Researcher: The target is a DUF3108 domain-containing protein from Bdellovibrionales, possibly a single domain of it. The site spans strands and loops, mixing methionines and other hydrophobic residues with polar and charged ones.

Target: MGVERLTWQVGDSANYNVNMGFIQGTMEMVVASVGADGIWMHQNVDLGFAGKQEIKTLIDAETGAIKKMIVNGKEEQVPDQNIEVISTNQEQVTVPAGTFDSMHVVAREQGKSEDINIWANPLVVPMSGMLKQVAPGPMGEITIECTAFHRN

Starting antibody Fv: VH: QVQLVQSGAEVKKPGASVKLSCKASGFTSTKEYISWVRQAPGQGLEWMGEINPKRGTTNYAQKFQGRVTITADTSTSTAYMELSSLRSEDTAVYYCARSELFIVPGFLILLRLGFDSWGQGTLVTVSS VL: DIQMTQSPSSLSASVGDKVTITCHASQGIDSKLAWYQQKPGKAPKPLIYAASYLPSGVPSRFSGGGSGADYTLTISSLQPEDFATYYCQQNDLSSWTFGQGTKVEIK

Co-folded model of the target and the binder:
């Protein structure tokens, strides 16, 4: 398979259901601006009774690295995540937004024993291309599924 | 499981400093934090500050700014808290406690739930 | 600067009673609240996270509720081993604040 470069455009968006055990919420992601400093992505998370988070990230257009992170109006230290890829396979995934070809990635965080399952297709869903994720969480398993997306 | 074992009791005079230790079973993640919490006799719990051992970053409660220093040595999996200019009202049991920052991969949803492990506590007595 | 105020400061109850403890935050905290139990001479232990989540090993008689600035810890049927002091705690990602505690005494 070939590797393709993804171009993020202002107004690209993806929406998700977020299930975190007894918490059921939603998330909306959008490319807010593209400029000389990089790409600003806005993420609005609504976890119902567990509150809302507004997360803004400045992404380096060349490397994809997060340069700045603002959470609820306060700049926060960008966290490290040490994720190992364990396996990859092509398969179809069905989410509320539809059924799509995907790369199913099995990964694991360094120092943890449980798998993270990711289904992505950057040619379909903008930004990271995330269609579905199943991951361990501190209050049980987390499932995130794409409900809608828009690519300009 | 993370287990936290603290250093032994201390007796100090006013004006001195004390440095307490908290040995963990390991610091394996850049999302782990060690906090220090004190409890004066018959009183409630009071958060003093925290450190991320792998990153070396600290946060201190305003009340303790300038008097508390929290450090960590990742090679020995040990966190330290030093409190200076001791007064009699600093007499308390000092606990270390662990928490974790959880981040939903790829989405940066941030969660901190609370302290999941506590040390056994260290009594510090400040008296003339 | 978020202040946490618990009510009552202390209470006495009989085995089998329903006990409710409240925690009031000086502003809304979006369920970023934990509850701890502390027995005399022991370190605190967690009871509840995220206002209402019970970690593994916590008896089901404990429950948490509330939203915004006002939260509760409920013990549905008080047991002799529930004699303890209970603390609420909030976070804002970079700091933690405890309530002053509620002492529960068994008659």
């Amino acid at each position: 398979m070939g590797v393709e470069r993804l171009t993020w455009q202002v107004g690209d968006s993806a929406n998700y259901n977020v299930n975190m055990g007894f918490i059921q919420g939603t998330m909306e992601m959008v490319v807010a601006s593209v400029g000389a400093d990089g790409i600003w992505m806005h993420q609005n998370v609504d976890l119902g009774f567990a509150g809302k988070q507004e997360i803004k990230t400045l992404i380096d257009a060349e490397t994809g690295a997060i340069k700045k992170m603002i959470v609820n109006g306060k700049e926060e230290q960008v966290p490290d995540q040490n994720i190992e890829v364990i396996s990859t396979n092509q398969e179809q995934v069905t989410v509320p937004a539809g059924t799509f070809d995907s790369m199913h990635v099995v990964a694991r965080e360094q120092g943890k024993s449980e798998d993270i399952n990711i289904w992505a297709n950057p040619l379909v869903v903008p930004m990271s291309g995330m269609l579905k994720q199943v991951a361990p969480g501190p209050m049980g398993e987390i499932t995130i599924e794409c409900t809608a997306f828009h690519r300009n | 499981q993370v287990q936290l074992v603290q250093s032994g009791a201390e007796v100090k005079k006013p004006g001195a400093s004390v440095k307490l230790s908290c040995k963990a079973s390991g610091f394996t993640s850049t999302k782990e934090y060690i906090s220090w919490v004190r409890q004066a006799p018959g009183q409630g719990l009071e958060w003093m500050g925290e450190i991320n051992p792998k990153r070396g970053t600290t946060n201190y409660a305003q009340k303790f700014q300038g008097r508390v220093t929290i450090t960590a040595d990742t090679s020995t999996s040990t966190a330290y808290m030093e409190l200076s200019s001791l007064r009699s009202e600093d007499t308390a049991v000092y606990y270390c406690a662990r928490s974790e920052l959880f981040i939903v991969p790829g989405f940066l949803i941030l969660l901190r739930l609370g302290f999941d492990s506590w040390g056994q506590g260290t009594l510090v007595t400040v008296s003339s | 600067d978020i202040q946490m105020t618990q009510s009552p400061s202390s209470l006495s109850a009989s085995v089998g009673d329903k006990v409710t403890i409240t925690c009031h935050a000086s502003q809304g905290i979006d369920s970023k609240l934990a509850w701890y139990q502390q027995k005399p001479g022991k370190a605190p232990k967690p009871l509840i996270y995220a206002a209402s989540y019970l970690p593994s090993g916590v008896p089901s008689r404990f429950s948490g509720g509330g939203s915004g600035a006002d939260y509760t810890l409920t013990i549905s049927s008080l047991q002799p081993e529930d004699f303890a002091t209970y603390y609420c705690q909030q976070n804002d990602l970079s700091s933690w604040t405890f309530g002053q505690g509620t002492k529960v005494e068994i008659k």

Modeller: The structures and binding effects, however plausible, are computed rather than measured. Numbering is sequential along each chain. Antibody residues are marked heavy or light, and all others are the target's.

Researcher: The first trial is heavy F102L/light Y53F. Heavy Phe102 in CDR-H3 rests against Pro136, Gly137, Pro138 and Ile142, and light Tyr53 in CDR-L2 against Phe22 and Met139. Is this a gain-of-binding variant?

Modeller: No, predicted binding is far worse. No reliable pose emerges, so contacts cannot tell us whether the lost ring or the lost hydroxyl matters more.

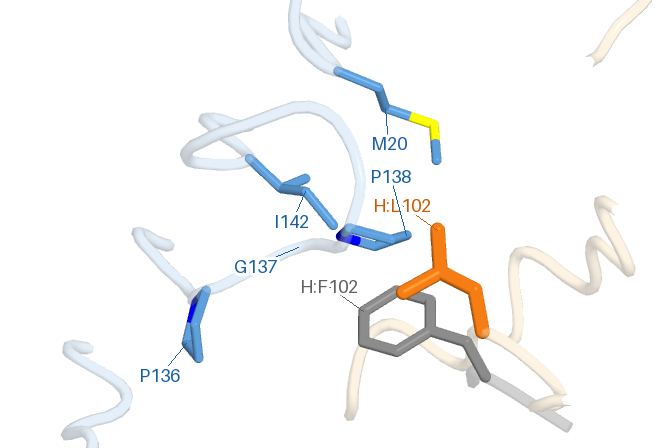
Heavy F102L near target Pro138 and Ile142, with the old side chain gray, the new one orange and target residues blue. Only one of the repeated predictions is pictured each time, with dashes for its possible hydrogen bonds; only those that persist from model to model count as bonds in the text.

Researcher: Heavy Phe107 in CDR-H3 sits among Tyr16, Met27, Met29, Met130, Gln133 and Ile144, its backbone hydrogen-bonded to Gln43. Light Ser52 in CDR-L2 grazes Phe22 and Phe49. Would heavy F107V/light S52N bind worse or better?

Modeller: Worse, by prediction. The valine reaches only Met27 and Met130, and the asparagine has no lasting contact. An underfilled hydrophobic pocket is the likely cause, though neither substitution is tested alone.

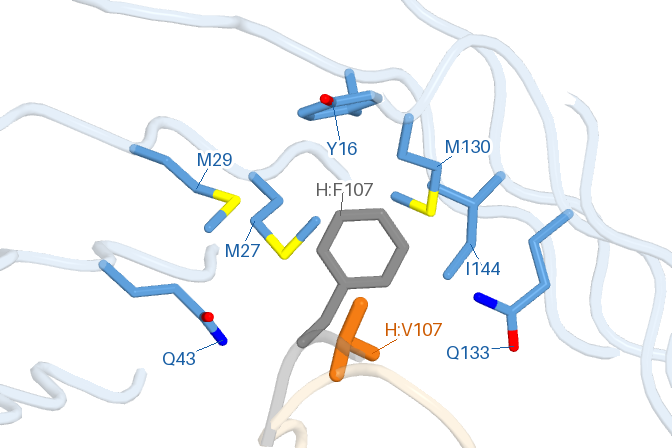
Heavy F107V among target Tyr16, Met27, Met29 and Met130.

Researcher: Light D30H/Y53Q replaces the CDR-L1 aspartate against Gly51 and the tyrosine against Phe22 and Met139. Does it undermine the starting design?

Modeller: Yes, severely, in the predictions. The complex cannot be placed with confidence, leaving the cause unresolved.

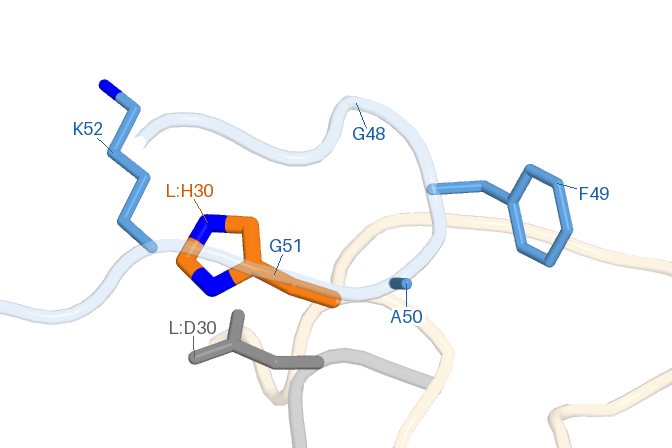
Light D30H beside target Phe49, Gly51 and Lys52.

Researcher: Heavy Ile103 in CDR-H3 touches Pro79 and Gln81, with a backbone hydrogen bond to the latter. Should heavy I103V count as a gain?

Modeller: Yes, it gains predicted binding and becomes the current lead. Valine keeps Pro79, while Gln81 bonds to the backbone of heavy Gly106 instead, and heavy Thr30 loses its hydrogen bond to Asp80. The shorter side chain may let the loop settle more comfortably.

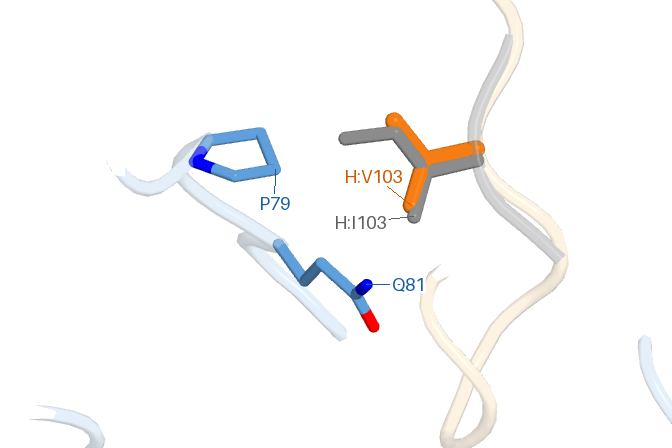
Heavy I103V beside target Pro79 and Gln81.

Researcher: Heavy Arg55 in CDR-H2 forms a salt bridge with Asp80 and hydrogen bonds to Gln77 and the Val78 backbone. Would heavy R55Y make binding worse or better?

Modeller: Neither, as modelled, so the lead stays. Tyrosine gives up those bonds and leans on Gln77, while heavy Ile109 gains Val18. Perhaps the bonds earn little over interactions with water.

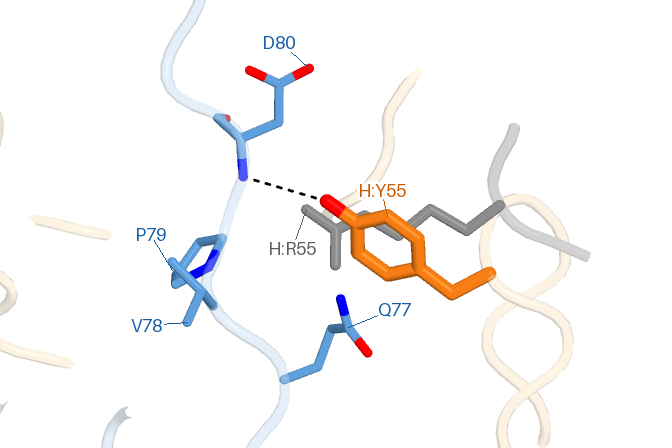
Heavy R55Y near target Gln77, Val78 and Asp80.

Researcher: Heavy Pro105 in CDR-H3 meets Ile116 and Ala135, its backbone bonded to Gln133. Does heavy P105T undermine the current lead?

Modeller: No, it is predicted to keep pace, and is not adopted. Threonine preserves the backbone bond and touches Ile83 instead, apparently an even exchange.

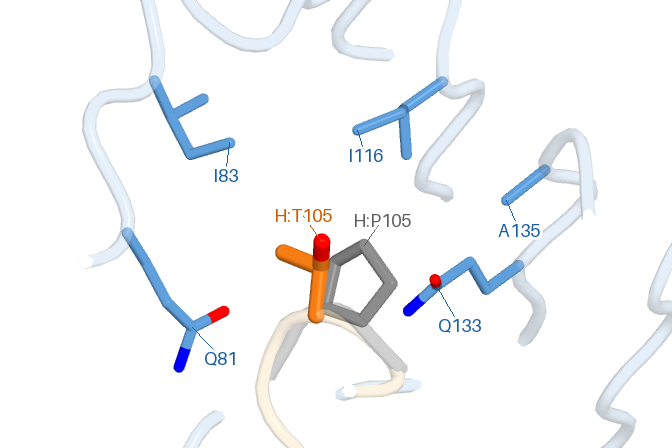
Heavy P105T among target Ile83, Ile116, Gln133 and Ala135.

Researcher: Heavy Leu108 in CDR-H3 lies against Ile66, Met69 and Pro79. Is heavy L108N a gain-of-binding variant?

Modeller: Yes, computed binding improves, and it joins heavy I103V in the current lead. Asparagine keeps Met69 and hydrogen-bonds to Gln81. Heavy Leu110 also reaches Met69, and heavy Ile109 trades Met27 for Met20. Pairing the two amides plausibly outweighs the lost hydrophobic contact.

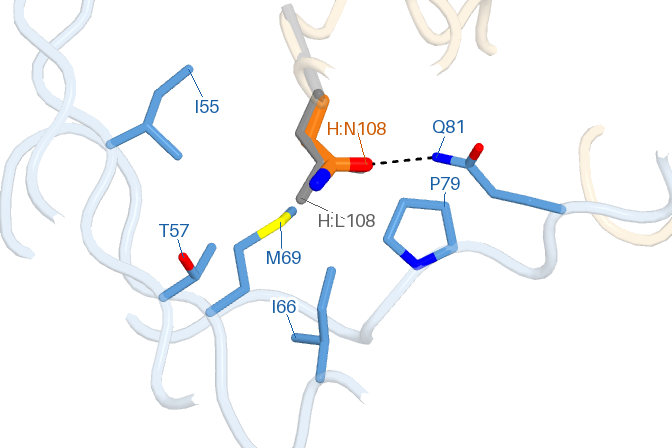
Heavy L108N among target Ile66, Met69, Pro79 and Gln81.

Researcher: Heavy Leu113 in CDR-H3 touches Pro138 and Met139, and light Ser94 in CDR-L3 hydrogen-bonds to Lys74. Would heavy L113T/light S94Y bind worse or better?

Modeller: About the same is expected, so neither is kept. Threonine retains both partners, and tyrosine lies along Lys74 and Glu76, bonding to the latter. These and further new CDR-H3 contacts bring no evident net benefit.

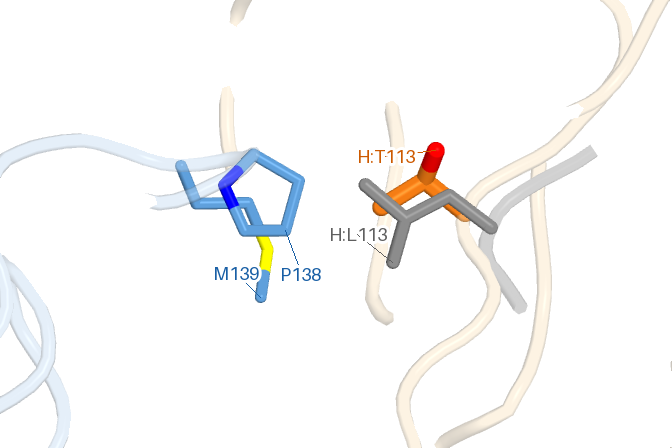
Heavy L113T beside target Pro138 and Met139.

Researcher: Heavy R55I removes the arginine bonded to Gln77, Val78 and Asp80. Does that undermine the lead?

Modeller: No, modelled binding holds level, and the lead is unchanged. Isoleucine only brushes Gln77, again suggesting that the salt bridge is dispensable.

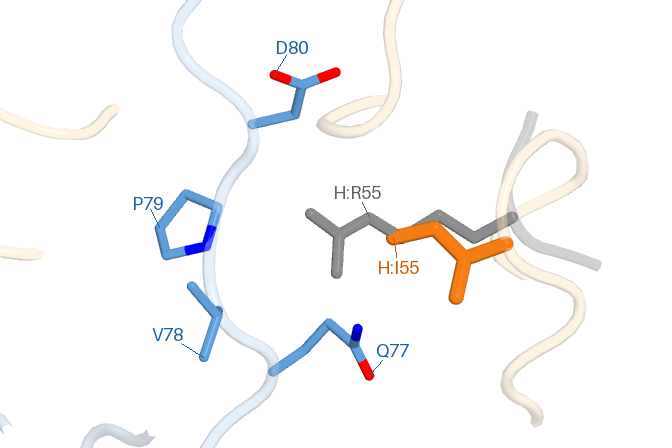
Heavy R55I near target Gln77, Val78 and Asp80.

Researcher: Heavy R55Y returns, replacing the same arginine contacts with heavy Asn108 now present. Is it a gain here?

Modeller: No, the prediction is neutral, and arginine stays. Tyrosine again rests on Gln77, so this position seems tolerant in both backgrounds.

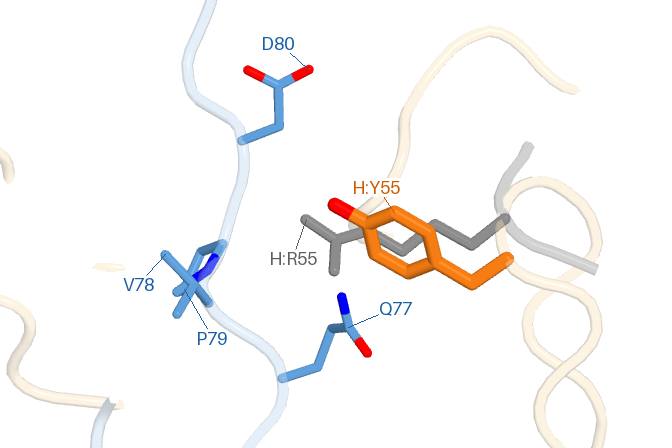
Heavy R55Y beside the target stretch from Gln77 to Asp80.

Researcher: Light Ser52 scarcely reaches Phe22 and Phe49. Would light S52L make binding worse or better?

Modeller: Neither, by prediction, so it is set aside. Leucine does settle against both rings, but this extra hydrophobic contact seems to add little.

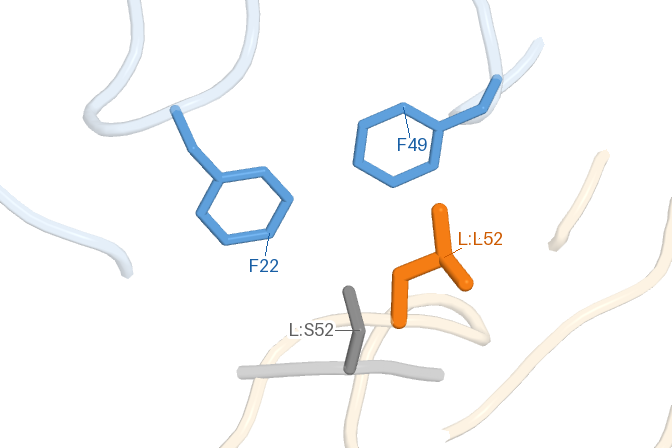
Light S52L beside target Phe22 and Phe49.

Researcher: Heavy L113F/light Y53D changes the leucine on Pro138 and Met139 and the tyrosine on Phe22 and Met139. Does it undermine the current lead?

Modeller: Yes, predicted binding falls. Phenylalanine keeps the leucine's partners, but aspartate loses Phe22, and heavy Ile109 loses Met20. A charge on this hydrophobic patch is a likely cost, though the bulkier phenylalanine could contribute.

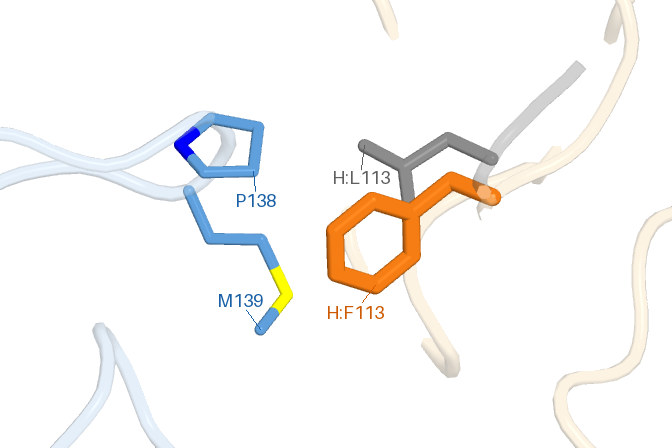
Heavy L113F beside target Pro138 and Met139.

Researcher: Light S94D replaces the serine hydrogen-bonded to Lys74. Should it count as a gain?

Modeller: No, computed binding is about the same, and serine stays. Aspartate finds no stable contact despite the nearby lysine, suggesting that the original bond matters little.

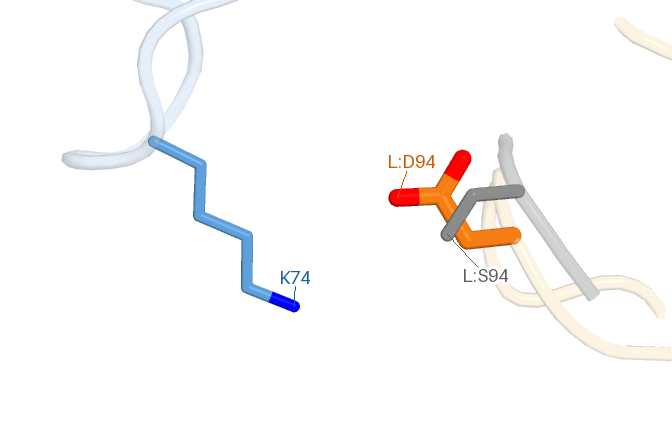
Light S94D near target Lys74.

Researcher: Heavy Val104 in CDR-H3 lightly touches Met20, Gln133, Ile142 and Ile144. Would heavy V104T bind worse or better?

Modeller: Neither, as modelled, so valine remains. Threonine skims Met20, Gln81 and Ile142. Its similar shape probably serves equally well at such a loose contact.

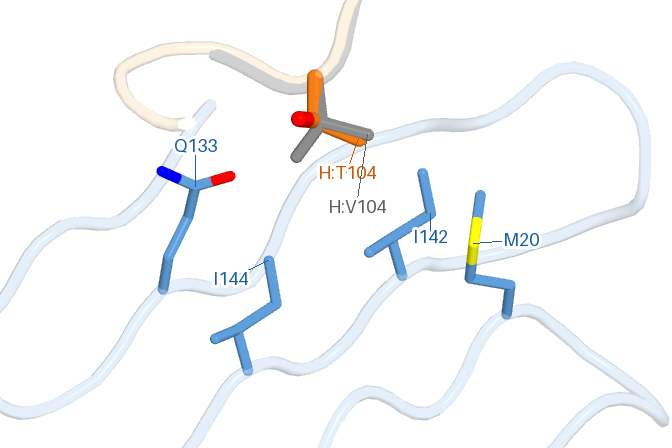
Heavy V104T among target Met20, Gln133, Ile142 and Ile144.

Researcher: Heavy Ile109 in CDR-H3 sits against Met20 and Val45. Does heavy I109L undermine the lead?

Modeller: Yes, it is expected to bind less well. Leucine contacts Gln53 and Ile55 instead, and heavy Pro105 loses Ala135. Since the size is unchanged, moving the branch probably disturbs the loop's fit.

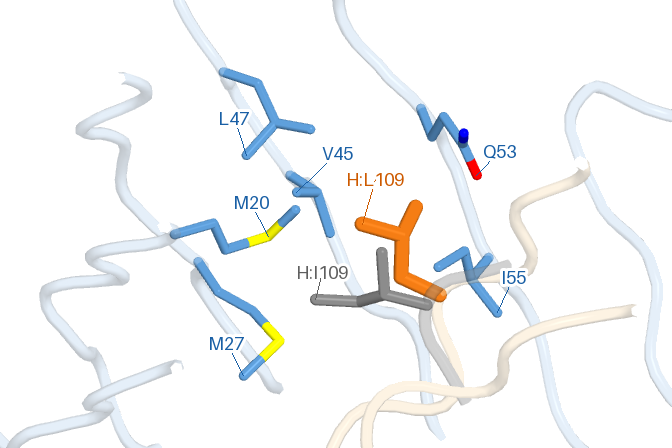
Heavy I109L among target Met20, Val45, Gln53 and Ile55.

Researcher: Heavy Lys31 in CDR-H1 forms a salt bridge with Glu109, and light Tyr53 covers Phe22 and Met139. Is heavy K31R/light Y53N a gain-of-binding variant?

Modeller: No, the predicted loss is large. Arginine keeps Glu109 and bonds to the Asp80 backbone, but approaches the positive Lys112. Asparagine keeps both partners, while light Ala50 loses Met139. Charge repulsion, the missing ring or both may be responsible.

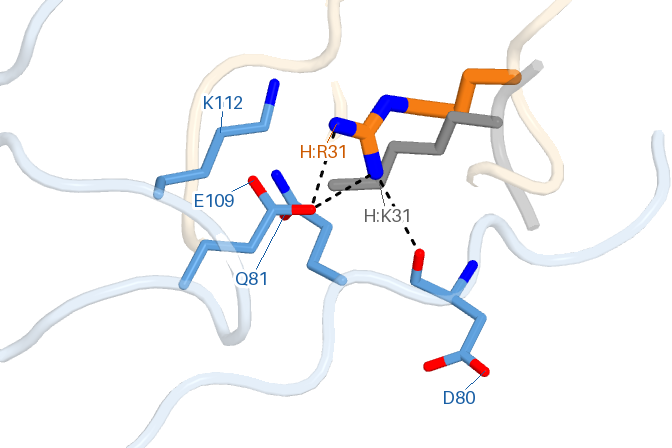
Heavy K31R near target Asp80, Glu109 and Lys112.

Researcher: Heavy Leu111 in CDR-H3 touches Met20, and light Ser31 in CDR-L1 hydrogen-bonds to the Phe49 backbone. Would heavy L111Y/light S31A bind worse or better?

Modeller: Better, by prediction, and both are kept. Tyrosine spans Met20 and Pro138, and alanine rests on Phe49. Heavy Val104 gains Ile142 and light Asp30 gains target Ala50, while heavy Phe102 loses Gly137 and Ile142 and heavy Ile109 loses Met20. A closer nonpolar fit may explain it, but neither substitution can be credited alone.

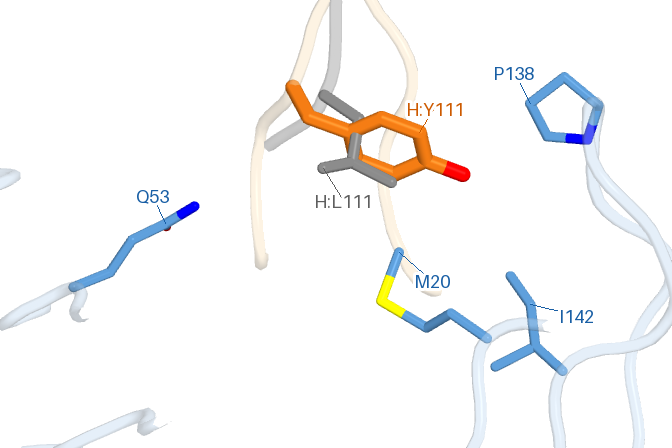
Heavy L111Y among target Met20, Pro138 and Ile142.

Researcher: Which design is best overall?

Modeller: The one carrying heavy I103V/L108N/L111Y and light S31A. It is predicted to bind far better than the start, with a confidently modelled interface.

Final design: VH: QVQLVQSGAEVKKPGASVKLSCKASGFTSTKEYISWVRQAPGQGLEWMGEINPKRGTTNYAQKFQGRVTITADTSTSTAYMELSSLRSEDTAVYYCARSELFVVPGFNILYRLGFDSWGQGTLVTVSS VL: DIQMTQSPSSLSASVGDKVTITCHASQGIDAKLAWYQQKPGKAPKPLIYAASYLPSGVPSRFSGGGSGADYTLTISSLQPEDFATYYCQQNDLSSWTFGQGTKVEIK

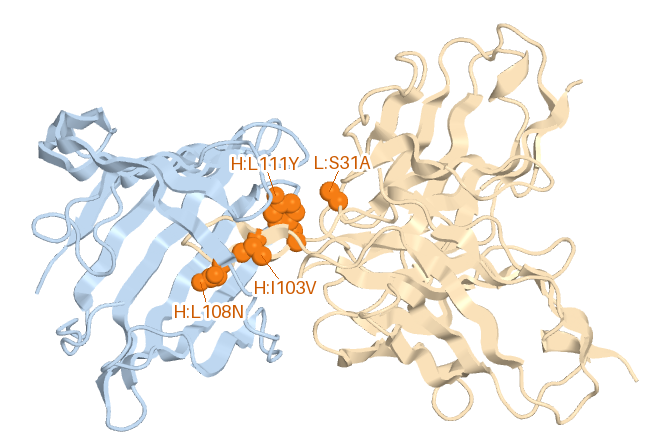
The final complex, with the target pale blue, the binder pale orange and side chains that differ from the start as orange spheres.

Researcher: What does this target want from a binder?

Modeller: The predictions favor a long, largely hydrophobic CDR-H3 fitted to the target's strands. That means a compact valine at heavy 103, an amide facing Gln81 at heavy 108, and isoleucine over leucine at heavy 109. Paired trials also support aromatic rings at heavy 102 and 107, tyrosine at light 53, and heavy Tyr111 together with light Ala31.

Heavy 55, 104 and 105 and light 52 and 94 tolerate the substitutions tried, without predicted gain. The predictions argue against shrinking heavy Phe107, bringing positive charge close to Lys112, or replacing light Tyr53. Every trial changing that tyrosine fares worse, though each of these warnings rests on substitutions made in pairs.